Client: What chemical problem does this site on Encephalitozoon thioltransferase glutaredoxin pose for a nanobody?

The target: MKGGELEKALDRSENLMVSKDGCPFCKDASEILKSWKIEFACIKNTENERLSKEIEREYGFSTFPKIFLKGKFVGGASDLKEYVKKKEFLDAFGSGRE

The starting nanobody: QVQLQESGGGLVQAGGSLRLSCAASRSIGSIYEMNWYRQPPGMQRELVATITRFGRTNYADSVKGRFTISRDRARNTVYLQMNSLKPEDTGVYYCNADLGSVIPGIESQYWGQGTQVTVSS

In silico complex, binder last:
């Protein structure tokens, strides 16, 4: 089995959002990541449908956005809102910015 | 959804070496981390070694300097090189894949069936 689209995307950026046009949740998620000064790659579903489908298959997650931070699958916008409150997130992203 | 198959276990004399392999059913390059655990007789399963997709490794104190975890992305395989084996290294060795999901309700951890390692004195 060769490397998939997710491996390629994460090799280029460990912080990744797969989004779609006209998605207010994708905008919400982007604003959260920017407020924490997290650099991330954004790939639209129409730019790489195989990536979106791979994530759906591997994680059982069918909605947008699909967010990875430091290679971990965070989920969508509502999941990100909860994750930024957690110690694990703050340990990974909080101390390095300030 | 990851299927994992361990191989390479067996009986070896103290001071000897074994190399364990763990073949994965999908690309390991997108899996957050791969781990080796062991379960000594009558004891709880314990973490032995970790390799993240970033290449960072970590080891239990009891195996540092003797065991090396590595991977081959092209073969979707993770290895555990075990040198200078001791009788206390005896146990069932399990491969583990952590997909890295932080979402409750999405299974993140997948396990192999285990391979027996027996180190005789």
């Amino acid at each position: 089995m060769k490397g998939g689209e997710l491996e390629k995307a994460l090799d280029r950026s460990e912080n990744l959002m797969v989004s779609k046009d006209g998605c207010p949740f994708c905008k919400d998620a982007s604003e959260i990541l920017k407020s924490w000064k997290i650099e991330f790659a954004c790939i639209k579903n129409t730019e790489n449908e195989r990536l979106s489908k791979e994530i759906e298959r591997e994680y059982g997650f069918s909605t947008f956005p699909k967010i990875f931070l430091k290679g971990k699958f965070v989920g969508g916008a509502s999941d990100l809102k909860e994750y930024v409150k957690k110690k694990e997130f703050l340990d990974a992203f909080g101390s390095g910015r300030e | 959804q990851v299927q994992l198959q361990e191989s390479g276990g067996g009986l070896v004399q103290a001071g000897g070496s074994l190399r364990l392999s763990c073949a994965a059913s999908r690309s390991i390059g997108s899996i957050y981390e791969m781990n080796w655990y062991r379960q000594p007789p009558g004891m709880q399963r314990e973490l032995v070694a970790t390799i993240t997709r970033f290449g960072r490794t970590n080891y239990a104190d009891s195996v540092k300097g003797r065991f090396t975890i590595s991977r081959d992305r092209a073969r979707n395989t993770v290895y555990l090189q075990m040198n200078s084996l001791k009788p206390e290294d005896t146990g069932v060795y399990y491969c583990n894949a952590d997909l890295g999901s932080v979402i409750p309700g999405i299974e993140s951890q997948y396990w192999g069936q285990g391979t027996q390692v027996t180190v005789s004195s």

Consultant: It mixes charge with nonpolar surface. The target's helices present acidic E7, D11 and E58 beside L6, L10 and Y59, while a strand carrying K72, F73 and V74 offers backbone hydrogen bonds. A binder has to accommodate all of these together. Numbering is sequential along each chain, without an antibody scheme. Every structure and binding effect here is computed rather than measured.

Client: Taking that nanobody as the baseline, what does L99Y in CDR3 do?

Consultant: The variant ranks lower. Leucine rests against target Y59 and hydrogen-bonds to it through its backbone. Tyrosine keeps both interactions and adds packing and a hydrogen bond with target E58, so the contacts don't explain the drop.

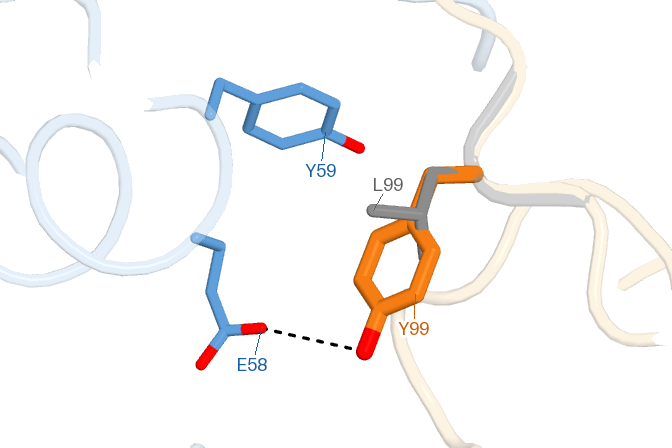
L99Y beside target E58 and Y59, with the old side chain gray, the new one orange and target residues blue. Dashes in these pictures mark polar contacts in a single prediction; the text goes by what most predictions agree on, which may be fewer bonds.

Client: What about S30T in CDR1?

Consultant: Computed binding goes down. Serine sits against target L6 and E7, and threonine also reaches target G3. Its extra methyl group may fit awkwardly against the helix.

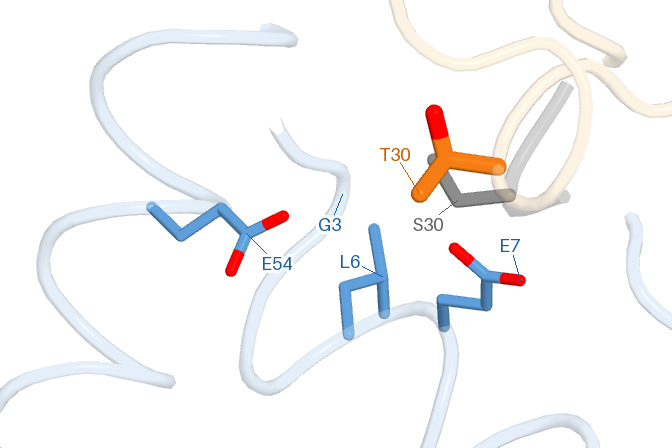
S30T with target G3, L6, E7 and E54.

Client: And S30R at the same position?

Consultant: That swap is expected to hurt. Arginine stays against target E7 and forms a salt bridge with target E58, while binder I106 meets target Y59. However, contact with target L6 disappears, suggesting that serine's compact fit matters more than another charge pair.

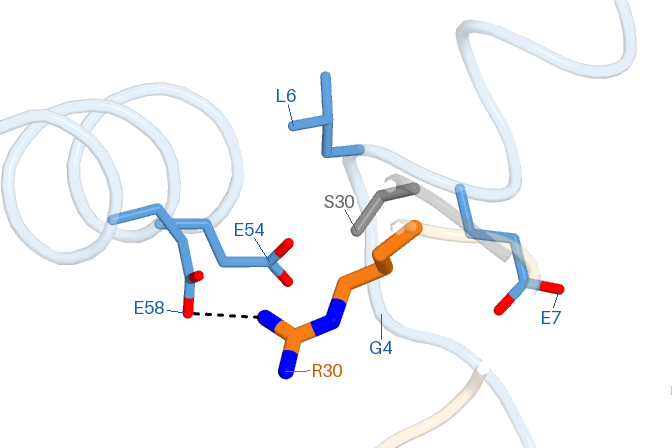
S30R with target L6, E7 and E58.

Client: How does G100R in CDR3 fare?

Consultant: It is predicted to weaken binding. Glycine makes a backbone hydrogen bond with the backbone of target F73. Arginine loses it and lies against target K72, bringing positive charges together. Either could contribute.

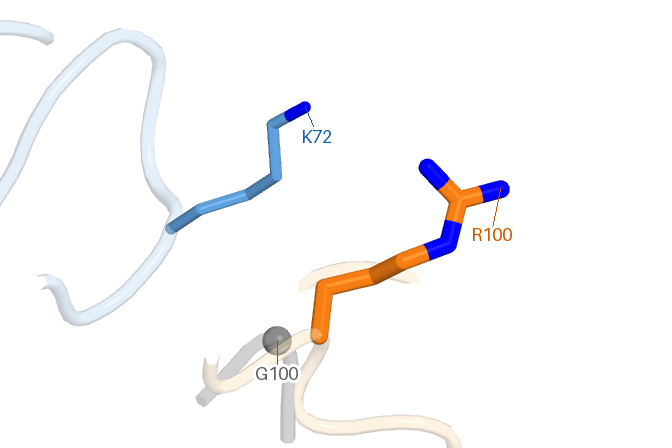
G100R beside target K72.

Client: What happens with Y32W in CDR1?

Consultant: It ranks about the same, so the baseline keeps tyrosine. Both rings lie against target G71 and K72. Binder I106 picks up contact with target F73, without evident benefit.

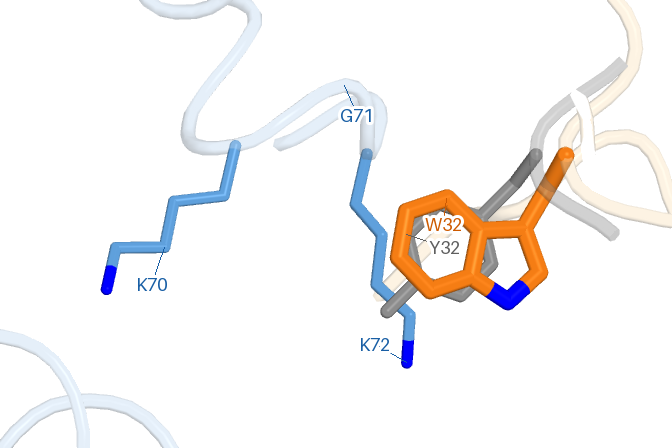
Y32W with target K70, G71 and K72.

Client: And F54Y in CDR2?

Consultant: This variant ranks higher and becomes the baseline. Phenylalanine touches target loop residues E14 and K70, whereas tyrosine touches E14 and G71. A hydroxyl may suit these polar surroundings, although no new hydrogen bond appears.

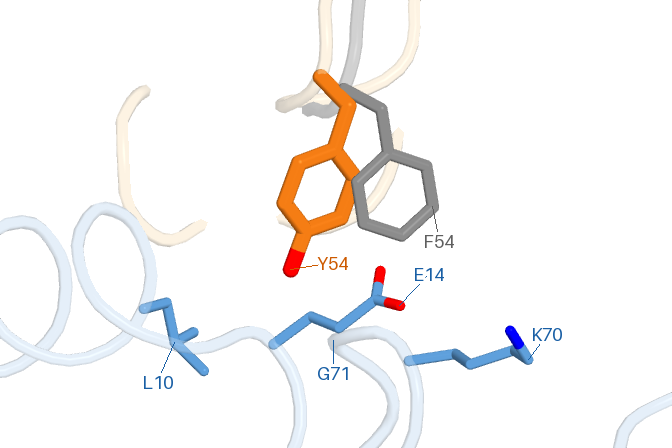
F54Y with target E14, K70 and G71.

Client: With Y54 in the binder, what does S101L in CDR3 do?

Consultant: Computed binding falls. Leucine keeps serine's contact with target Y59 and adds target F73, but binder L99 loses its backbone hydrogen bond to Y59. The added bulk may displace the neighboring backbone.

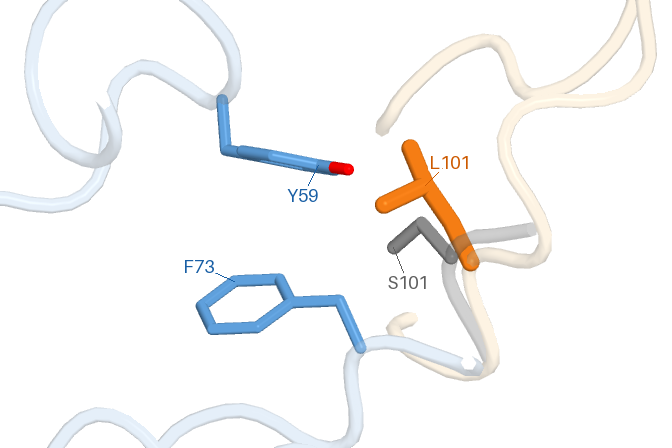
S101L with target Y59 and F73.

Client: How does S30R behave on this baseline?

Consultant: It ranks lower here too. Arginine again gives up target L6, keeps E7 and forms a salt bridge with E58. Binder Y54 gains a hydrogen bond to the backbone of target L10, which apparently doesn't compensate.

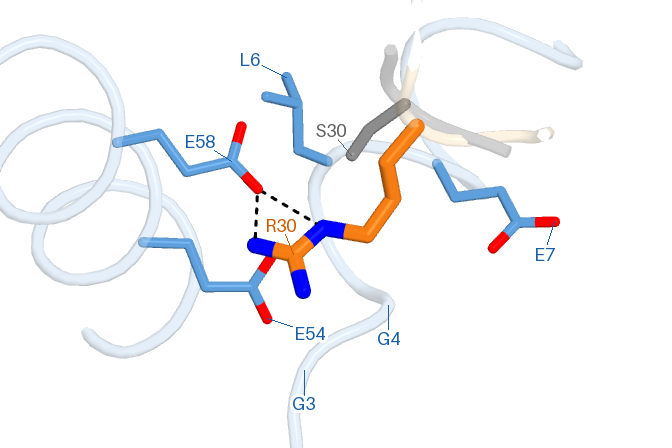
S30R among target G3, L6, E7 and E58.

Client: What about L99P in CDR3?

Consultant: It is predicted to strengthen binding, and joins F54Y in the baseline. Proline retains leucine's packing and backbone hydrogen bond with target Y59 and also touches target E58. Nearby, the backbone of binder G100 gains a hydrogen bond to Y59, binder S101 gains one to the backbone of target F73, and binder I106 settles against F73. In exchange, S101 leaves Y59, and binder I103 leaves target F61 and F73. Proline restricts backbone rotation as leucine and tyrosine cannot, so it may favor a loop shape suited to these bonds.

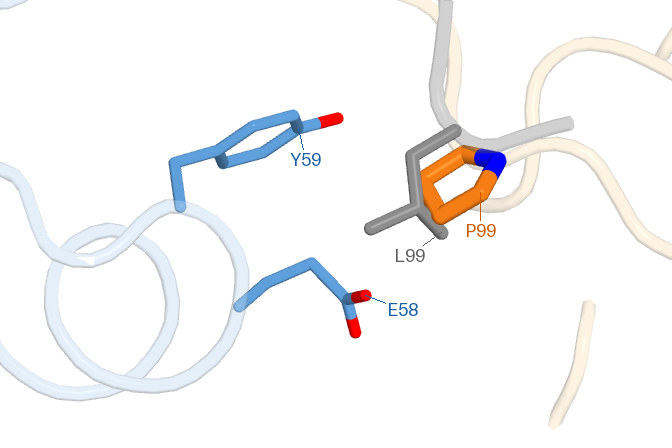
L99P beside target E58 and Y59.

Client: And S30R alongside both retained swaps?

Consultant: Computed binding drops sharply. Arginine again loses target L6, now lying against E7, L10 and D11 and forming a salt bridge with D11. Binder R53 loses its packing with target L10 and shifts its hydrogen bond from the backbone of target E7 to that of G71. Binder Y32 leaves target K72 and bonds to E58, while binder I31 meets L6. The long side chain seems to disturb its neighbors.

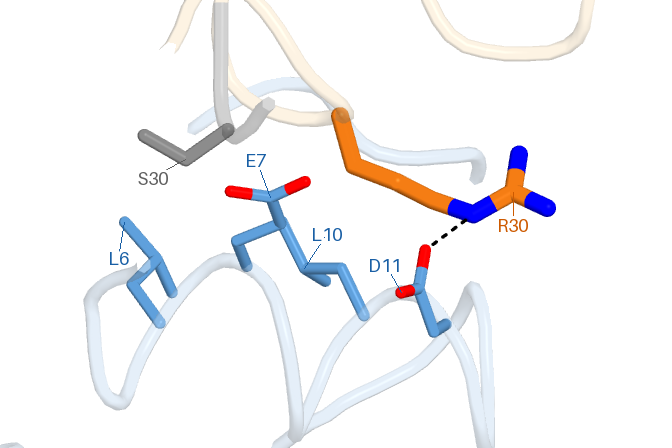
S30R with target L6, E7, L10 and D11.

Client: What does S27Q in CDR1 do?

Consultant: The variant ranks far lower. Serine hydrogen-bonds to target E7. Glutamine may be too long for that geometry, but the variant has no reliable modelled placement, so its contacts are unknown.

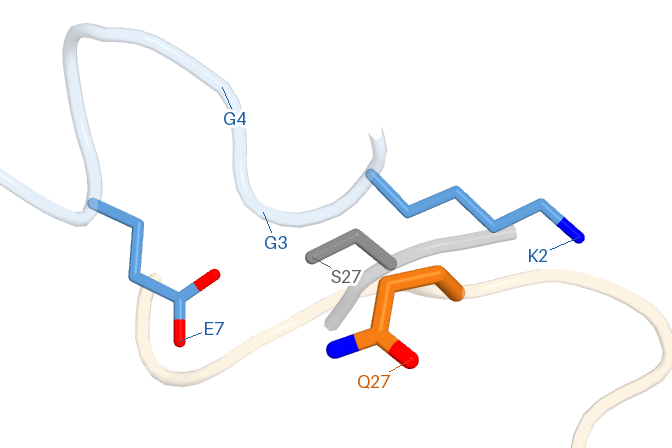
S27Q with target K2, G3, G4 and E7.

Client: How about V102P in CDR3?

Consultant: It is expected to hurt considerably. Like valine, proline contacts target V74 and Y83 and keeps a backbone hydrogen bond with F73. Yet binder P99 loses its packing against target E58 and Y59, along with its hydrogen bond to Y59. A ring constraint here plausibly distorts the loop several residues away.

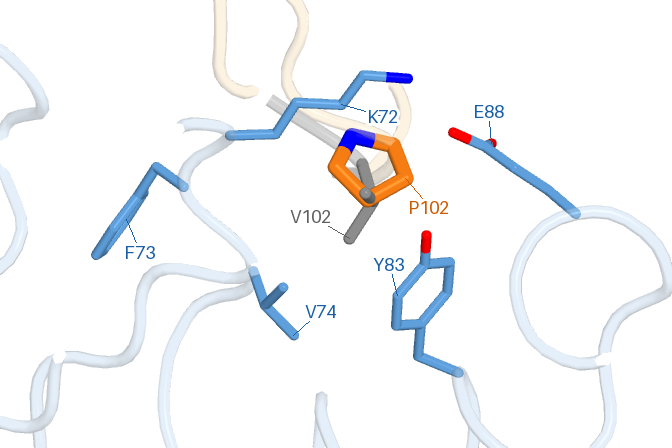
V102P with target F73, V74 and Y83.

Client: And I103E next door?

Consultant: Computed binding goes down steeply, and no dependable bound arrangement emerges. Isoleucine lies against target V74 and D79. Glutamate would put a negative charge beside a nonpolar side chain and another acid, a likely mismatch.

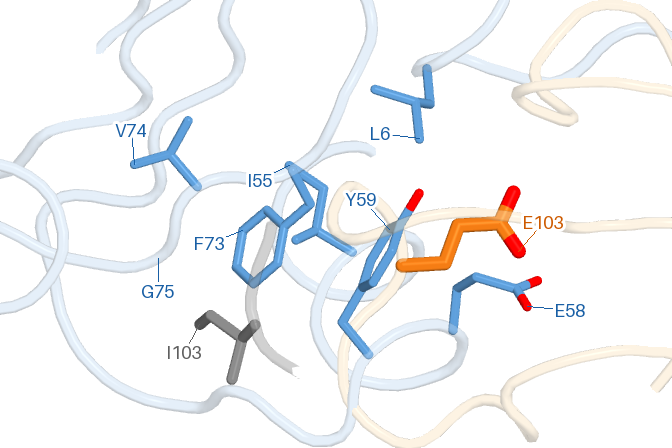
I103E laid onto the earlier design's pose, with target Y59, F73, V74 and G75.

Client: What happens with G100S in CDR3?

Consultant: It ranks much lower. Glycine's backbone hydrogen-bonds to target Y59 and F73, while the serine variant's placement is too uncertain to interpret. Since arginine also ranks lower here, the loop may need glycine's tiny size or backbone freedom.

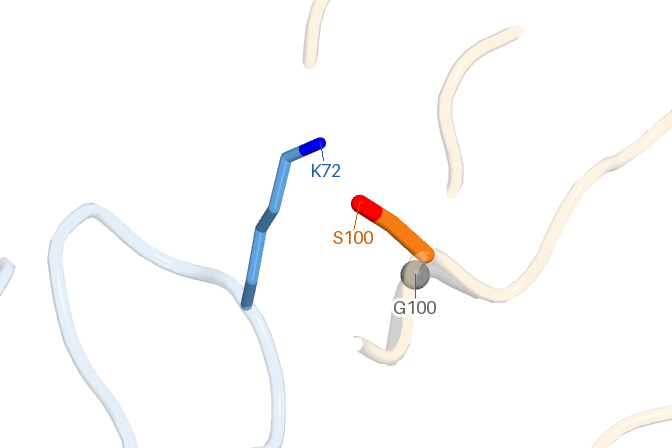
G100S beside target K72.

Client: Back in CDR1, what about S27W?

Consultant: The swap is predicted to weaken binding. Tryptophan trades serine's hydrogen bond to target E7 for contact with target G3 and E54, and binder Y110 loses its hydrogen bond to target E58. Together with glutamine, this suggests a preference for a short hydrogen-bonding side chain.

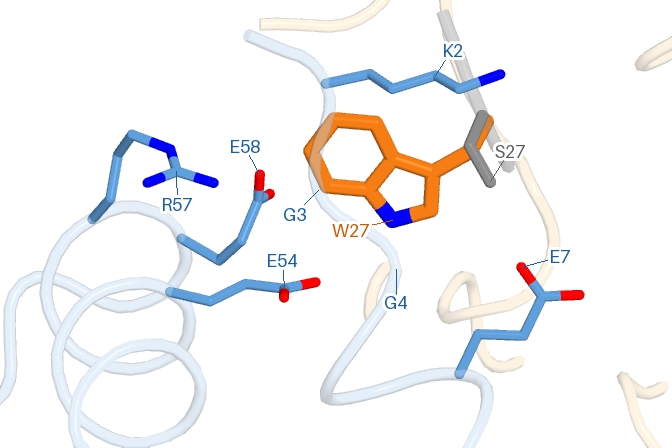
S27W with target G3, E7, E54 and E58.

Client: And the neighboring R26N?

Consultant: That variant falls far down the ranking. Arginine forms a salt bridge with target E58, which short, neutral asparagine cannot reproduce. This is a plausible cause, though the model leaves the new contacts unresolved.

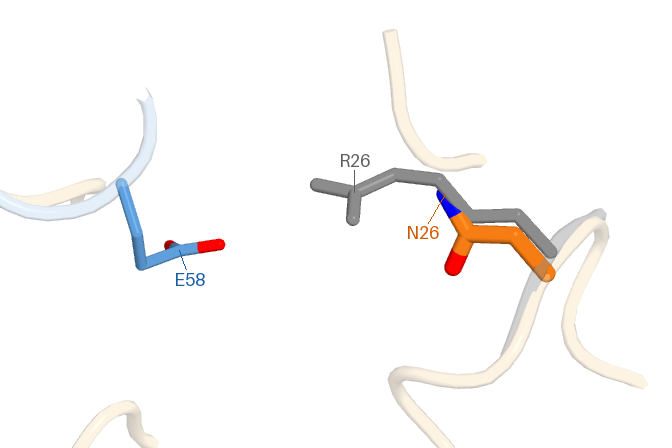
R26N laid onto the earlier design's pose, beside target E58.

Client: What does Y110F in CDR3 do?

Consultant: It is expected to hurt. Tyrosine hydrogen-bonds to target E58, whereas phenylalanine only grazes it. Since the swap removes just the hydroxyl, that bond probably matters.

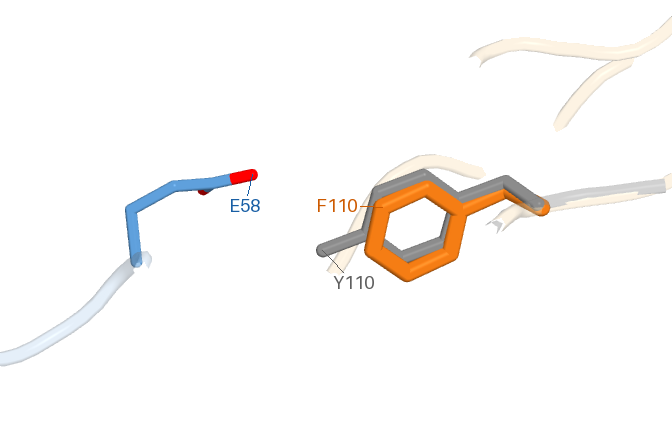
Y110F beside target E58.

Client: And Y110H?

Consultant: Predicted binding weakens greatly. Histidine hardly reaches target E58, perhaps being too short to replace tyrosine's bond. Binder S30 loses target L6, binder Y32 loses target K72, and binder G100 loses its hydrogen bond to target Y59. New contacts from binder I31, Y32 and S101 to target L6, E58 and Y59, respectively, apparently fail to offset this.

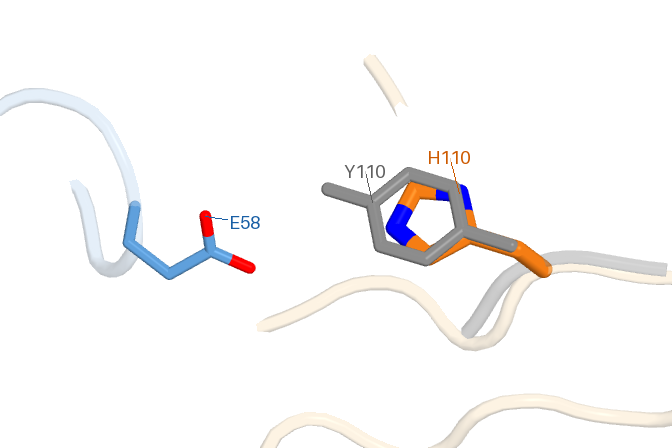
Y110H beside target E58.

Client: Which design ranks best overall?

Consultant: The one carrying F54Y and L99P. It ranks above the start, with moderate confidence in its predicted interface.

Its sequence: QVQLQESGGGLVQAGGSLRLSCAASRSIGSIYEMNWYRQPPGMQRELVATITRYGRTNYADSVKGRFTISRDRARNTVYLQMNSLKPEDTGVYYCNADPGSVIPGIESQYWGQGTQVTVSS

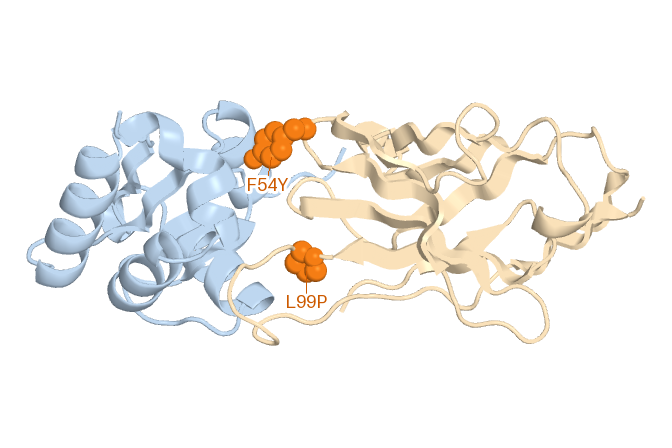
The whole final complex, with the target pale blue, the binder pale orange and the F54Y and L99P side chains as orange spheres.

Client: So what does this target want from a binder?

Consultant: The predictions favor well-placed partners for its acids. Binder R26 and Y110 supply a positive charge and a hydroxyl to target E58, and small, polar S27 serves target E7. Binder R53 pairs with target D11, and framework R73 with E7 and D11, though no swap tests either arginine.

Along target Y59 and the F73 strand, they favor a CDR3 that preserves backbone hydrogen bonds, with proline at 99, glycine at 100, serine at 101, and nonpolar valine and isoleucine at 102 and 103. Near target G71, tyrosine is preferred to phenylalanine at binder position 54, while tyrosine and tryptophan fare similarly at 32.

They argue against enlarging binder positions 27, 30, 100 or 101, placing proline at 102 or an acid at 103, and removing either partner of target E58. An added salt bridge or extra packing is not expected to help when it displaces the existing fit.